Engineer: The site has a tryptophan on a helix, with a phenylalanine and a histidine close by. It belongs to an Enterococcus integrase, possibly just one domain, with this sequence: MEKWRVERVKAVLKDFHYMEQYIKKLEREILVHYQEAGRRNSNEEIRLDVLTTKFWTIHTHMQIRDLKRSSFAVKKLLEECDNDTETIINELYIKKFTQYTMQGLVNQRIILVSLSTAKRLRDRFFEELDKQLDF

The binder is a nanobody, numbered sequentially along its chain, and it starts as: QVQLVESGGGLVQAGGSLRLSCVVSGSLFFFNPMGWYRQAPGKQRELVAAIASDGSTLYVDSVKGRFTISKDNAKKTVYLQMNSLKPEDTADYFCNLNLAGNAGYGVWGQGTQVTVSS

This is the structural model for those sequences.
Amino acid sequence: MEKWRVERVKAVLKDFHYMEQYIKKLEREILVHYQEAGRRNSNEEIRLDVLTTKFWTIHTHMQIRDLKRSSFAVKKLLEECDNDTETIINELYIKKFTQYTMQGLVNQRIILVSLSTAKRLRDRFFEELDKQLDF
Amino acid sequence: QVQLVESGGGLVQAGGSLRLSCVVSGSLFFFNPMGWYRQAPGKQRELVAAIASDGSTLYVDSVKGRFTISKDNAKKTVYLQMNSLKPEDTADYFCNLNLAGNAGYGVWGQGTQVTVSS
């Protein structure tokens, strides 16, 4: 898996708990833009404002869609994976402040697999999530 | 937490070129539409160019054909290639993770000054 795709997967997981709040902010911002665009009717300068508002509105709707799909993909994969995988993803990639390394999870028997197995479980989860992020 | 770092500004003669870079640290690079804005002394900040997550672009008329916005996913960087620079392009240039127009609650960089001498 390409390095930037790994970074995207990590970014999605890090933001997972904040996505719904962020989506609500985006939805509110769209409403404000529609109302402002409808109230400004000076012909010449409104033309640039209309094009800019239309561009941002369209692409903010696409962003909201993609964030919702990403949030759902994380929920689904966490529900479907084994307990060791879920613990790895939650402790190392979702939590804002991590308490463990992967070796630490193994050494403290928080997960019951070898370090090499733990890395393979994480990589499998990352590959499955990355497939869901290709819209 | 997201941070934006602009670079590439400077002093250049009219007709010259500069390439601005905006390195994005943090998670939103992959989802947010991004833009370059500029603010000249005594003026309001204005959009220059925008690029969406799908690669779609928008340019203001005053820069069309001269400026090009692009993204590099591997470097988490947004570029603004500025060619055929004019004195009226003199401004502070800001990178933004913009979220619904010029006044969205996006994340701003610190800015980089571009000065075009005649």

How does it sit?

Analyst: The structures and binding outcomes here are all predictions, with no measured affinities behind them. The binder's CDR1 lies along target helices at W4, D15, Y22 and L67. CDR2 covers target F55, H59 and M62, and CDR3 reaches target Y22 and that tryptophan, W56. Each variant is compared with the baseline, the best design up to that point.

Engineer: What happens with F30R in CDR1, I51N in CDR2 and G101F in CDR3?

Analyst: Computed binding holds level, so the baseline stays. Binder F101 packs widely around target H33 and W56, which glycine only grazed. But binder R30 keeps only target R8, dropping W4, and N51 has no steady partner. The pose shifts, and binder S27 loses its hydrogen bond to target D15. Gains and losses may cancel.

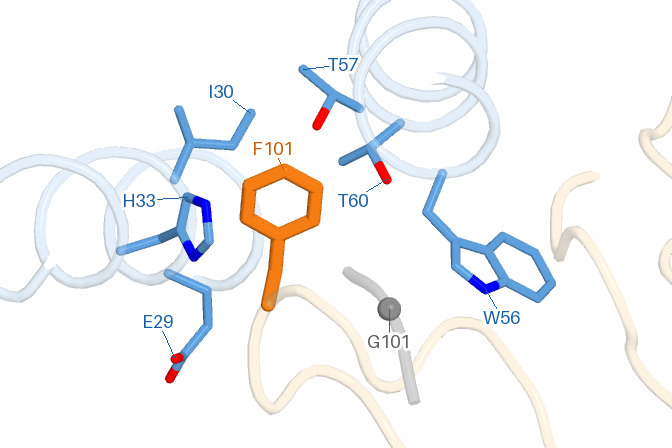
G101F near target E29, H33 and W56, with the old binder laid onto the new pose, the old side chain gray, the new one orange and target residues blue. These views use one predicted model apiece and draw its polar contacts as dashes; some don't hold up in repeat predictions, and the text doesn't count them.

Engineer: And F30L with D54E, in CDR2?

Analyst: Predicted affinity decreases sharply. Binder F30 lay against target W4 and R8, and D54 against target M62. The variant cannot be placed reliably, so no new contacts explain the drop. Losing an aromatic face beside tryptophan and arginine could matter, as could the longer acid.

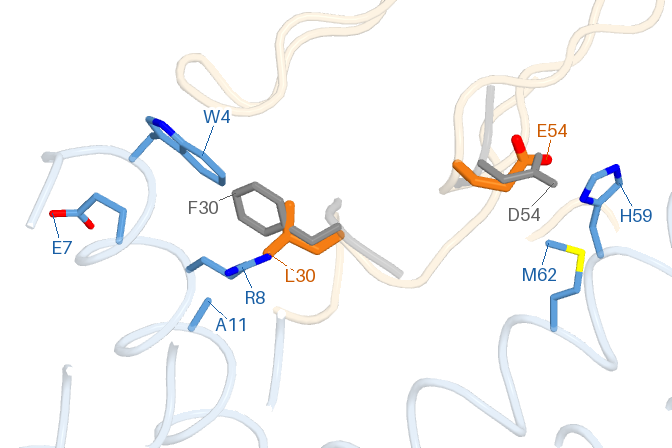
F30L and D54E with target W4, R8, H59 and M62.

Engineer: What about S27T, in CDR1, with D54V?

Analyst: That pair is disfavored by the calculation. Binder S27 touched target A11 and hydrogen-bonded to D15. Both replacements branch near the backbone and might fit awkwardly, but the pose is again too uncertain to tell.

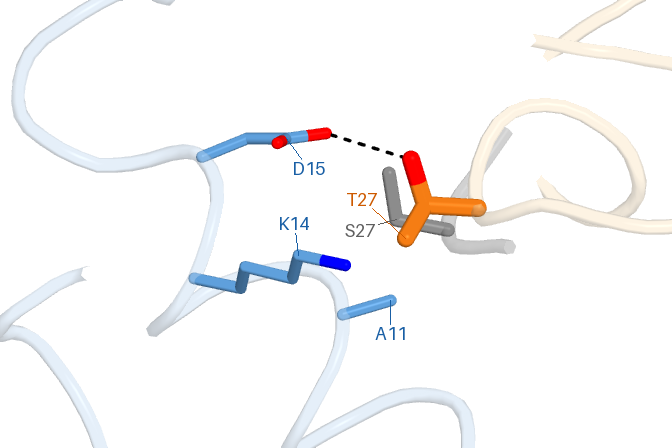
S27T beside target A11, K14 and D15.

Engineer: Take F31Y in CDR1 and Y105E in CDR3.

Analyst: Computed binding goes up, and both enter the baseline. Binder Y31 keeps phenylalanine's packing on target V12, D66 and L67, extends it to S70 and F135, and hydrogen-bonds to S70. Binder E105 gives up tyrosine's contacts with target Y22 and K25. A hydroxyl meeting a polar partner beside a hydrophobic patch is the plausible gain, though the substitutions come together.

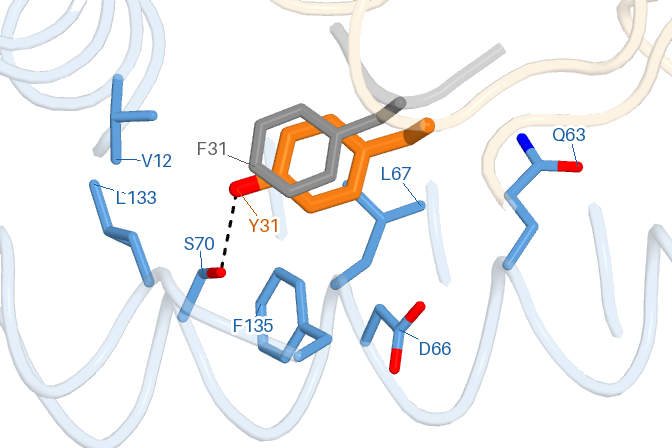
F31Y among target V12, D66, L67, S70 and F135.

Engineer: Suppose Y31F is paired with N102R in CDR3.

Analyst: The nanobody is less likely to bind, by the model. Binder F31 loses target S70 and F135, hydrogen bond included. Binder R102 still touches target H33, as asparagine did, and adds a salt bridge to E36. That bridge apparently does not cover the loss in this pose.

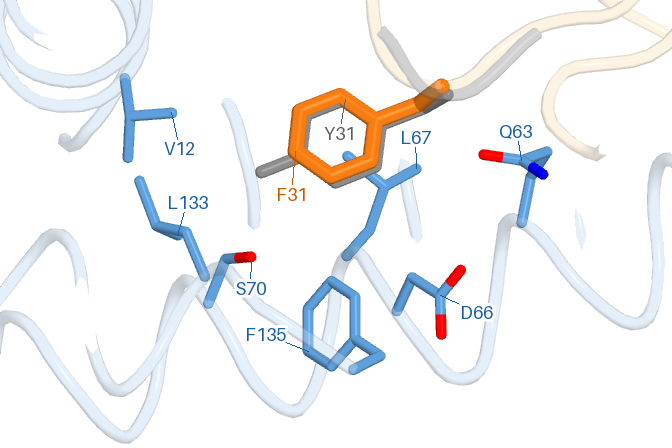
Y31F with target V12, L67, S70 and F135.

Engineer: How do P33L in CDR1 and L99Y in CDR3 fare?

Analyst: Predicted affinity increases, and both are carried forward. Binder L33 adds target F55 to proline's W56 and H59 contacts, and its backbone hydrogen-bonds to target Q63, while binder N32 loses its own bond there. Binder Y99 stays on target Y22, adding a backbone hydrogen bond and packing on K25. Either larger side chain could be helping.

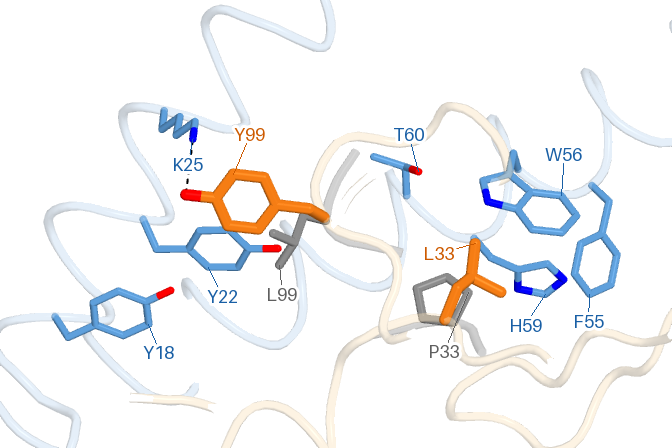
P33L and L99Y with target Y22, K25, F55, W56 and H59.

Engineer: What do S27D and D54K do?

Analyst: Computed binding goes down. Binder D27 trades serine's hydrogen bonds to target D15 for an acid facing an acid. Binder K54 keeps target M62 and gains a salt bridge to D66 and a hydrogen bond to the F135 backbone, but sits near positive R65. Repulsion at either place may outweigh those additions.

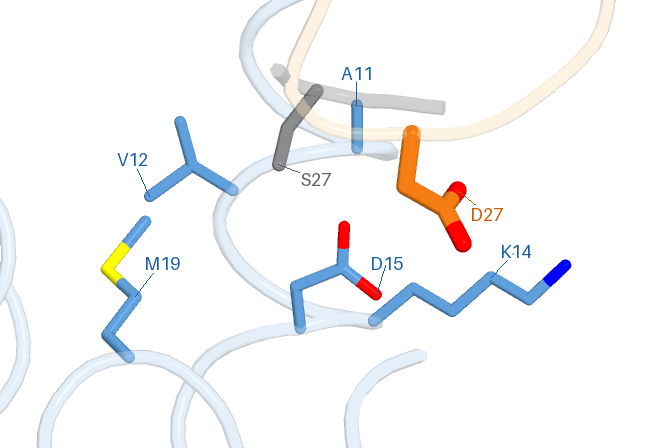
S27D beside target A11, V12 and D15.

Engineer: And L58P in CDR2 with A100N in CDR3?

Analyst: The calculation strongly disfavors them. Binder L58 covered target F55 and W56, whereas proline reaches only F55. Binder N100 picks up W56, where alanine only skimmed target L26 and E29, but binder L33 loses its backbone bond to target Q63. Proline lacks a backbone NH and may distort the strand, though its share is not isolated.

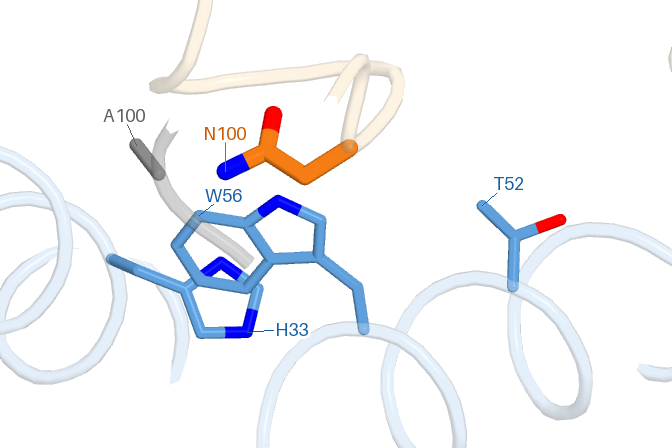
A100N near target H33, T52 and W56, with the old binder laid onto the new pose.

Engineer: What comes of N32A and L33P in CDR1, together with G101E?

Analyst: Binding is more likely, by the model, and all three join the baseline. Binder A32 gives up asparagine's hydrogen bond to target Y22 and hardly meets Q63. Binder P33 retains only target H59, and E101 has no stable contact. The gain appears elsewhere, as binder N98 now hydrogen-bonds to both target Y22 and Q63. Smaller CDR1 side chains may let CDR3 settle there.

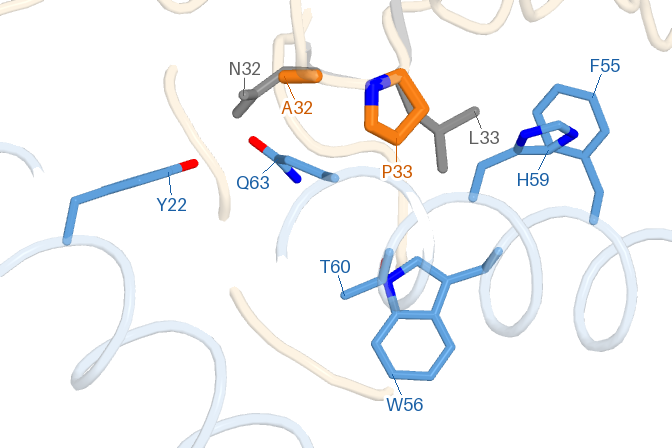
L33P and N32A with target Y22, W56, H59 and Q63.

Engineer: How about Y99L with A100H?

Analyst: This variant is favored by the calculation and becomes the baseline. In the preceding pose, binder Y99 had moved over to target T52 and W56. Leucine now packs on target F55 and W56, and binder N98 takes over the backbone hydrogen bond to W56. Binder H100 leaves alanine's contact with W56 and finds no lasting partner. Leucine seems to suit the aromatic pair in this arrangement, although the earlier L99Y was also part of a gain.

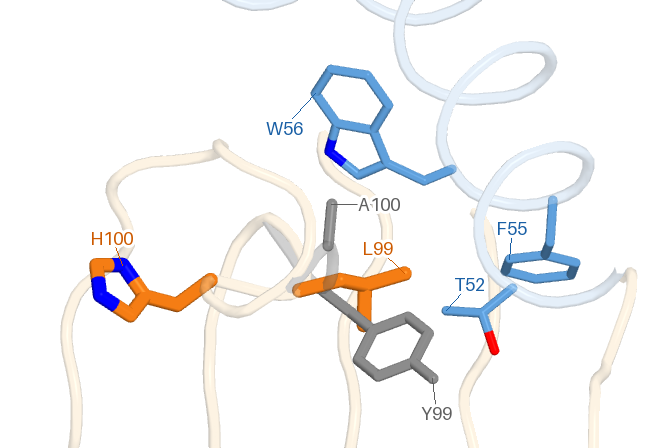
Y99L and A100H with target T52, F55 and W56.

Engineer: In CDR2, what about A50D and T57L?

Analyst: Predicted affinity decreases steeply, and the pose changes. Binder D50 swaps alanine's packing on target F55 for a hydrogen bond to H59. Binder L57 loses threonine's faint touch on F55. A charge is costly to bury against a hydrophobic ring, which may be what displaces the nanobody.

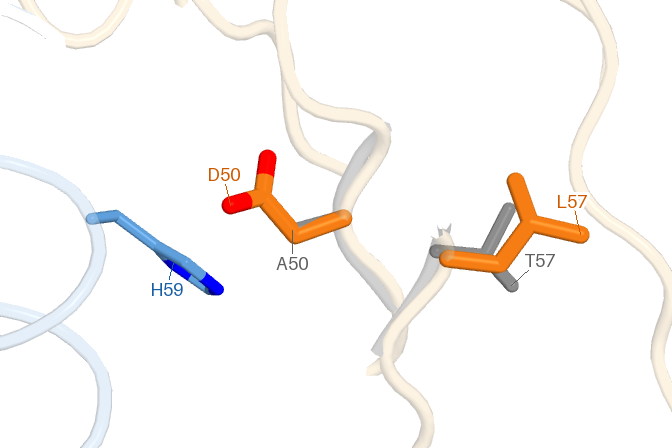
A50D and T57L with target H59, the old binder laid onto the new pose.

Engineer: And A32L with T57A?

Analyst: Computed binding goes down a long way. Binder L32 packs on target L26 and Q63, more than alanine did, while A57 brushes target F55 much as threonine did. However, binder N98 loses its hydrogen bond to Q63, and P33 leaves target H59. Leucine probably crowds a useful polar contact.

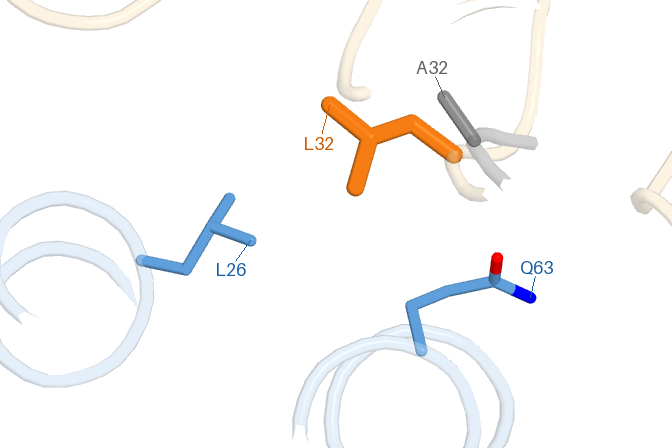
A32L beside target L26 and Q63.

Engineer: Consider G26Y in CDR1 and A52S in CDR2.

Analyst: That variant is much less likely to bind, by the model. Binder Y26 hydrogen-bonds to target Y22, and S52 keeps alanine's packing on target F55 and H59 while adding a hydrogen bond to H59. Yet binder S27 loses its packing on target V12 and D15 and its backbone bond to D15. Replacing glycine may reshape the loop, or serine may be too polar for its place.

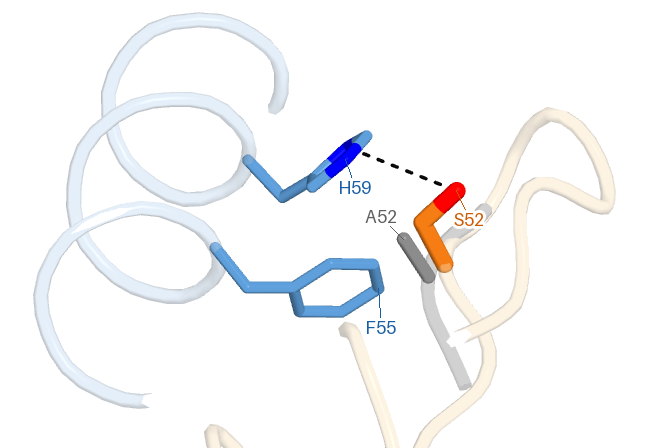
A52S against target F55 and H59.

Engineer: What about F30Y and Y31A, with A103S in CDR3?

Analyst: Predicted affinity falls heavily. Binder Y30 retains target W4 and R8, and position 103 has no steady contact before or after. Binder A31 keeps only target L67 out of tyrosine's broad patch and loses the S70 hydrogen bond. Removing that ring is the likeliest cause.

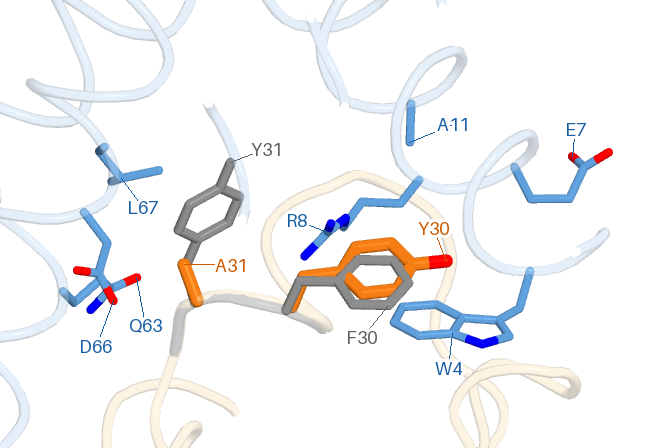
Y31A and F30Y with target W4, R8, D66 and L67.

Engineer: How do Y31F and N102R behave on the present baseline?

Analyst: Computed binding is essentially unchanged, and the baseline stands. This time binder F31 preserves all of tyrosine's packing, including target S70 and F135, and only the hydrogen bond goes. Binder R102 just grazes target E36, where asparagine had no regular partner. Set beside the earlier result for this pair, that suggests the ring's coverage matters more than its hydroxyl.

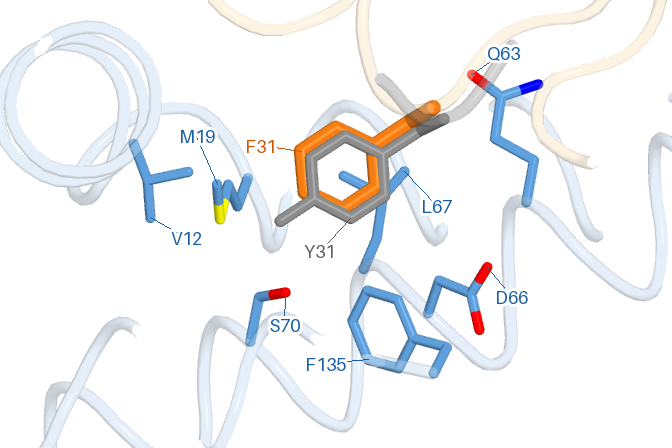
Y31F among target V12, Q63, L67, S70 and F135.

Engineer: And N98D with L99T, both in CDR3?

Analyst: They are disfavored by the calculation. Binder D98 still hydrogen-bonds to target W56, but loses asparagine's bonds to Y22 and Q63 and sits near negative E29. Binder T99 scarcely reaches target F55 and W56, which leucine covered. Either loss could account for the result.

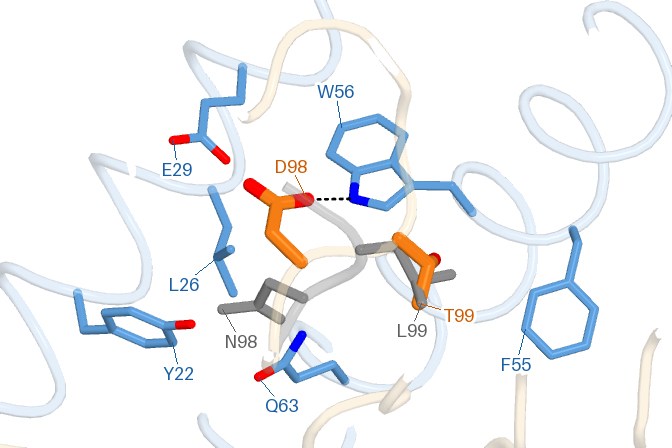
N98D and L99T with target Y22, E29, F55, W56 and Q63.

Engineer: What happens when G26K accompanies Y31F?

Analyst: Predicted affinity decreases. Binder K26 forms a salt bridge to target D15, which glycine barely approached. Binder F31 keeps its packing and adds target M19, but lacks the S70 hydrogen bond. The contacts do not clearly explain the decline. Since Y31F was tolerated with N102R on this baseline, losing glycine's flexibility is a reasonable suspect.

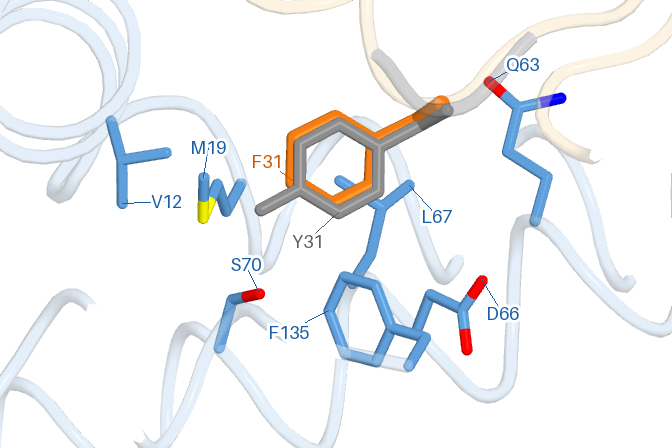
Y31F with target V12, M19, L67, S70 and F135.

Engineer: Which design comes out best overall?

Analyst: The baseline reached with Y99L and A100H. Its predicted binding is far better than the start's, and its modelled interface is confident. It carries F31Y, N32A, A100H, G101E and Y105E, with positions 33 and 99 back at their original residues. Its sequence is: QVQLVESGGGLVQAGGSLRLSCVVSGSLFFYAPMGWYRQAPGKQRELVAAIASDGSTLYVDSVKGRFTISKDNAKKTVYLQMNSLKPEDTADYFCNLNLHENAGEGVWGQGTQVTVSS

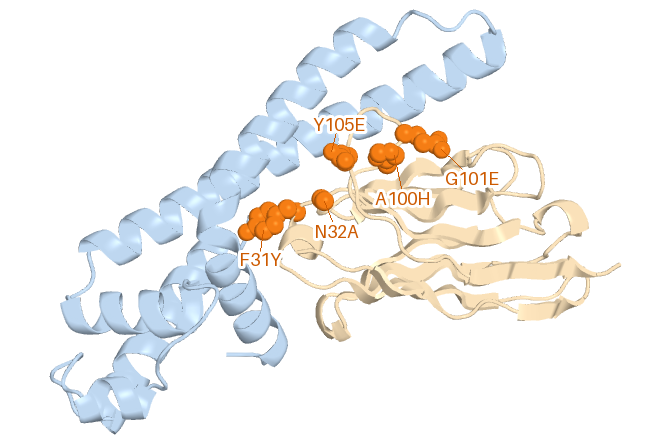
The whole final complex, with the target pale blue, the binder pale orange and side chains that differ from the start as orange spheres.

Engineer: So what does this target want from a binder?

Analyst: The predictions favor an aromatic ring at binder position 31, spanning target V12, L67 and F135, with tyrosine adding a hydrogen bond to S70. Binder F30 rests on target W4 and R8, and a small, neutral S27 bonds to target D15. The target's F55, W56 and H59 face takes nonpolar side chains, supplied by binder P33, A50, A52, L58 and L99. Binder N98 offers a neutral amide to target Y22 and Q63, and a small residue at 32 appears to leave it room. At the edges, binder D54 touches target M62, and framework D61 pairs with target R47.

The calculations argue against acids at binder positions 27, 50 and 98, leucine at 32, proline at 58, alanine at 31 and replacing G26, although each was tried alongside other substitutions. They also suggest that a new salt bridge or hydrogen bond seldom pays when it disturbs the established contacts.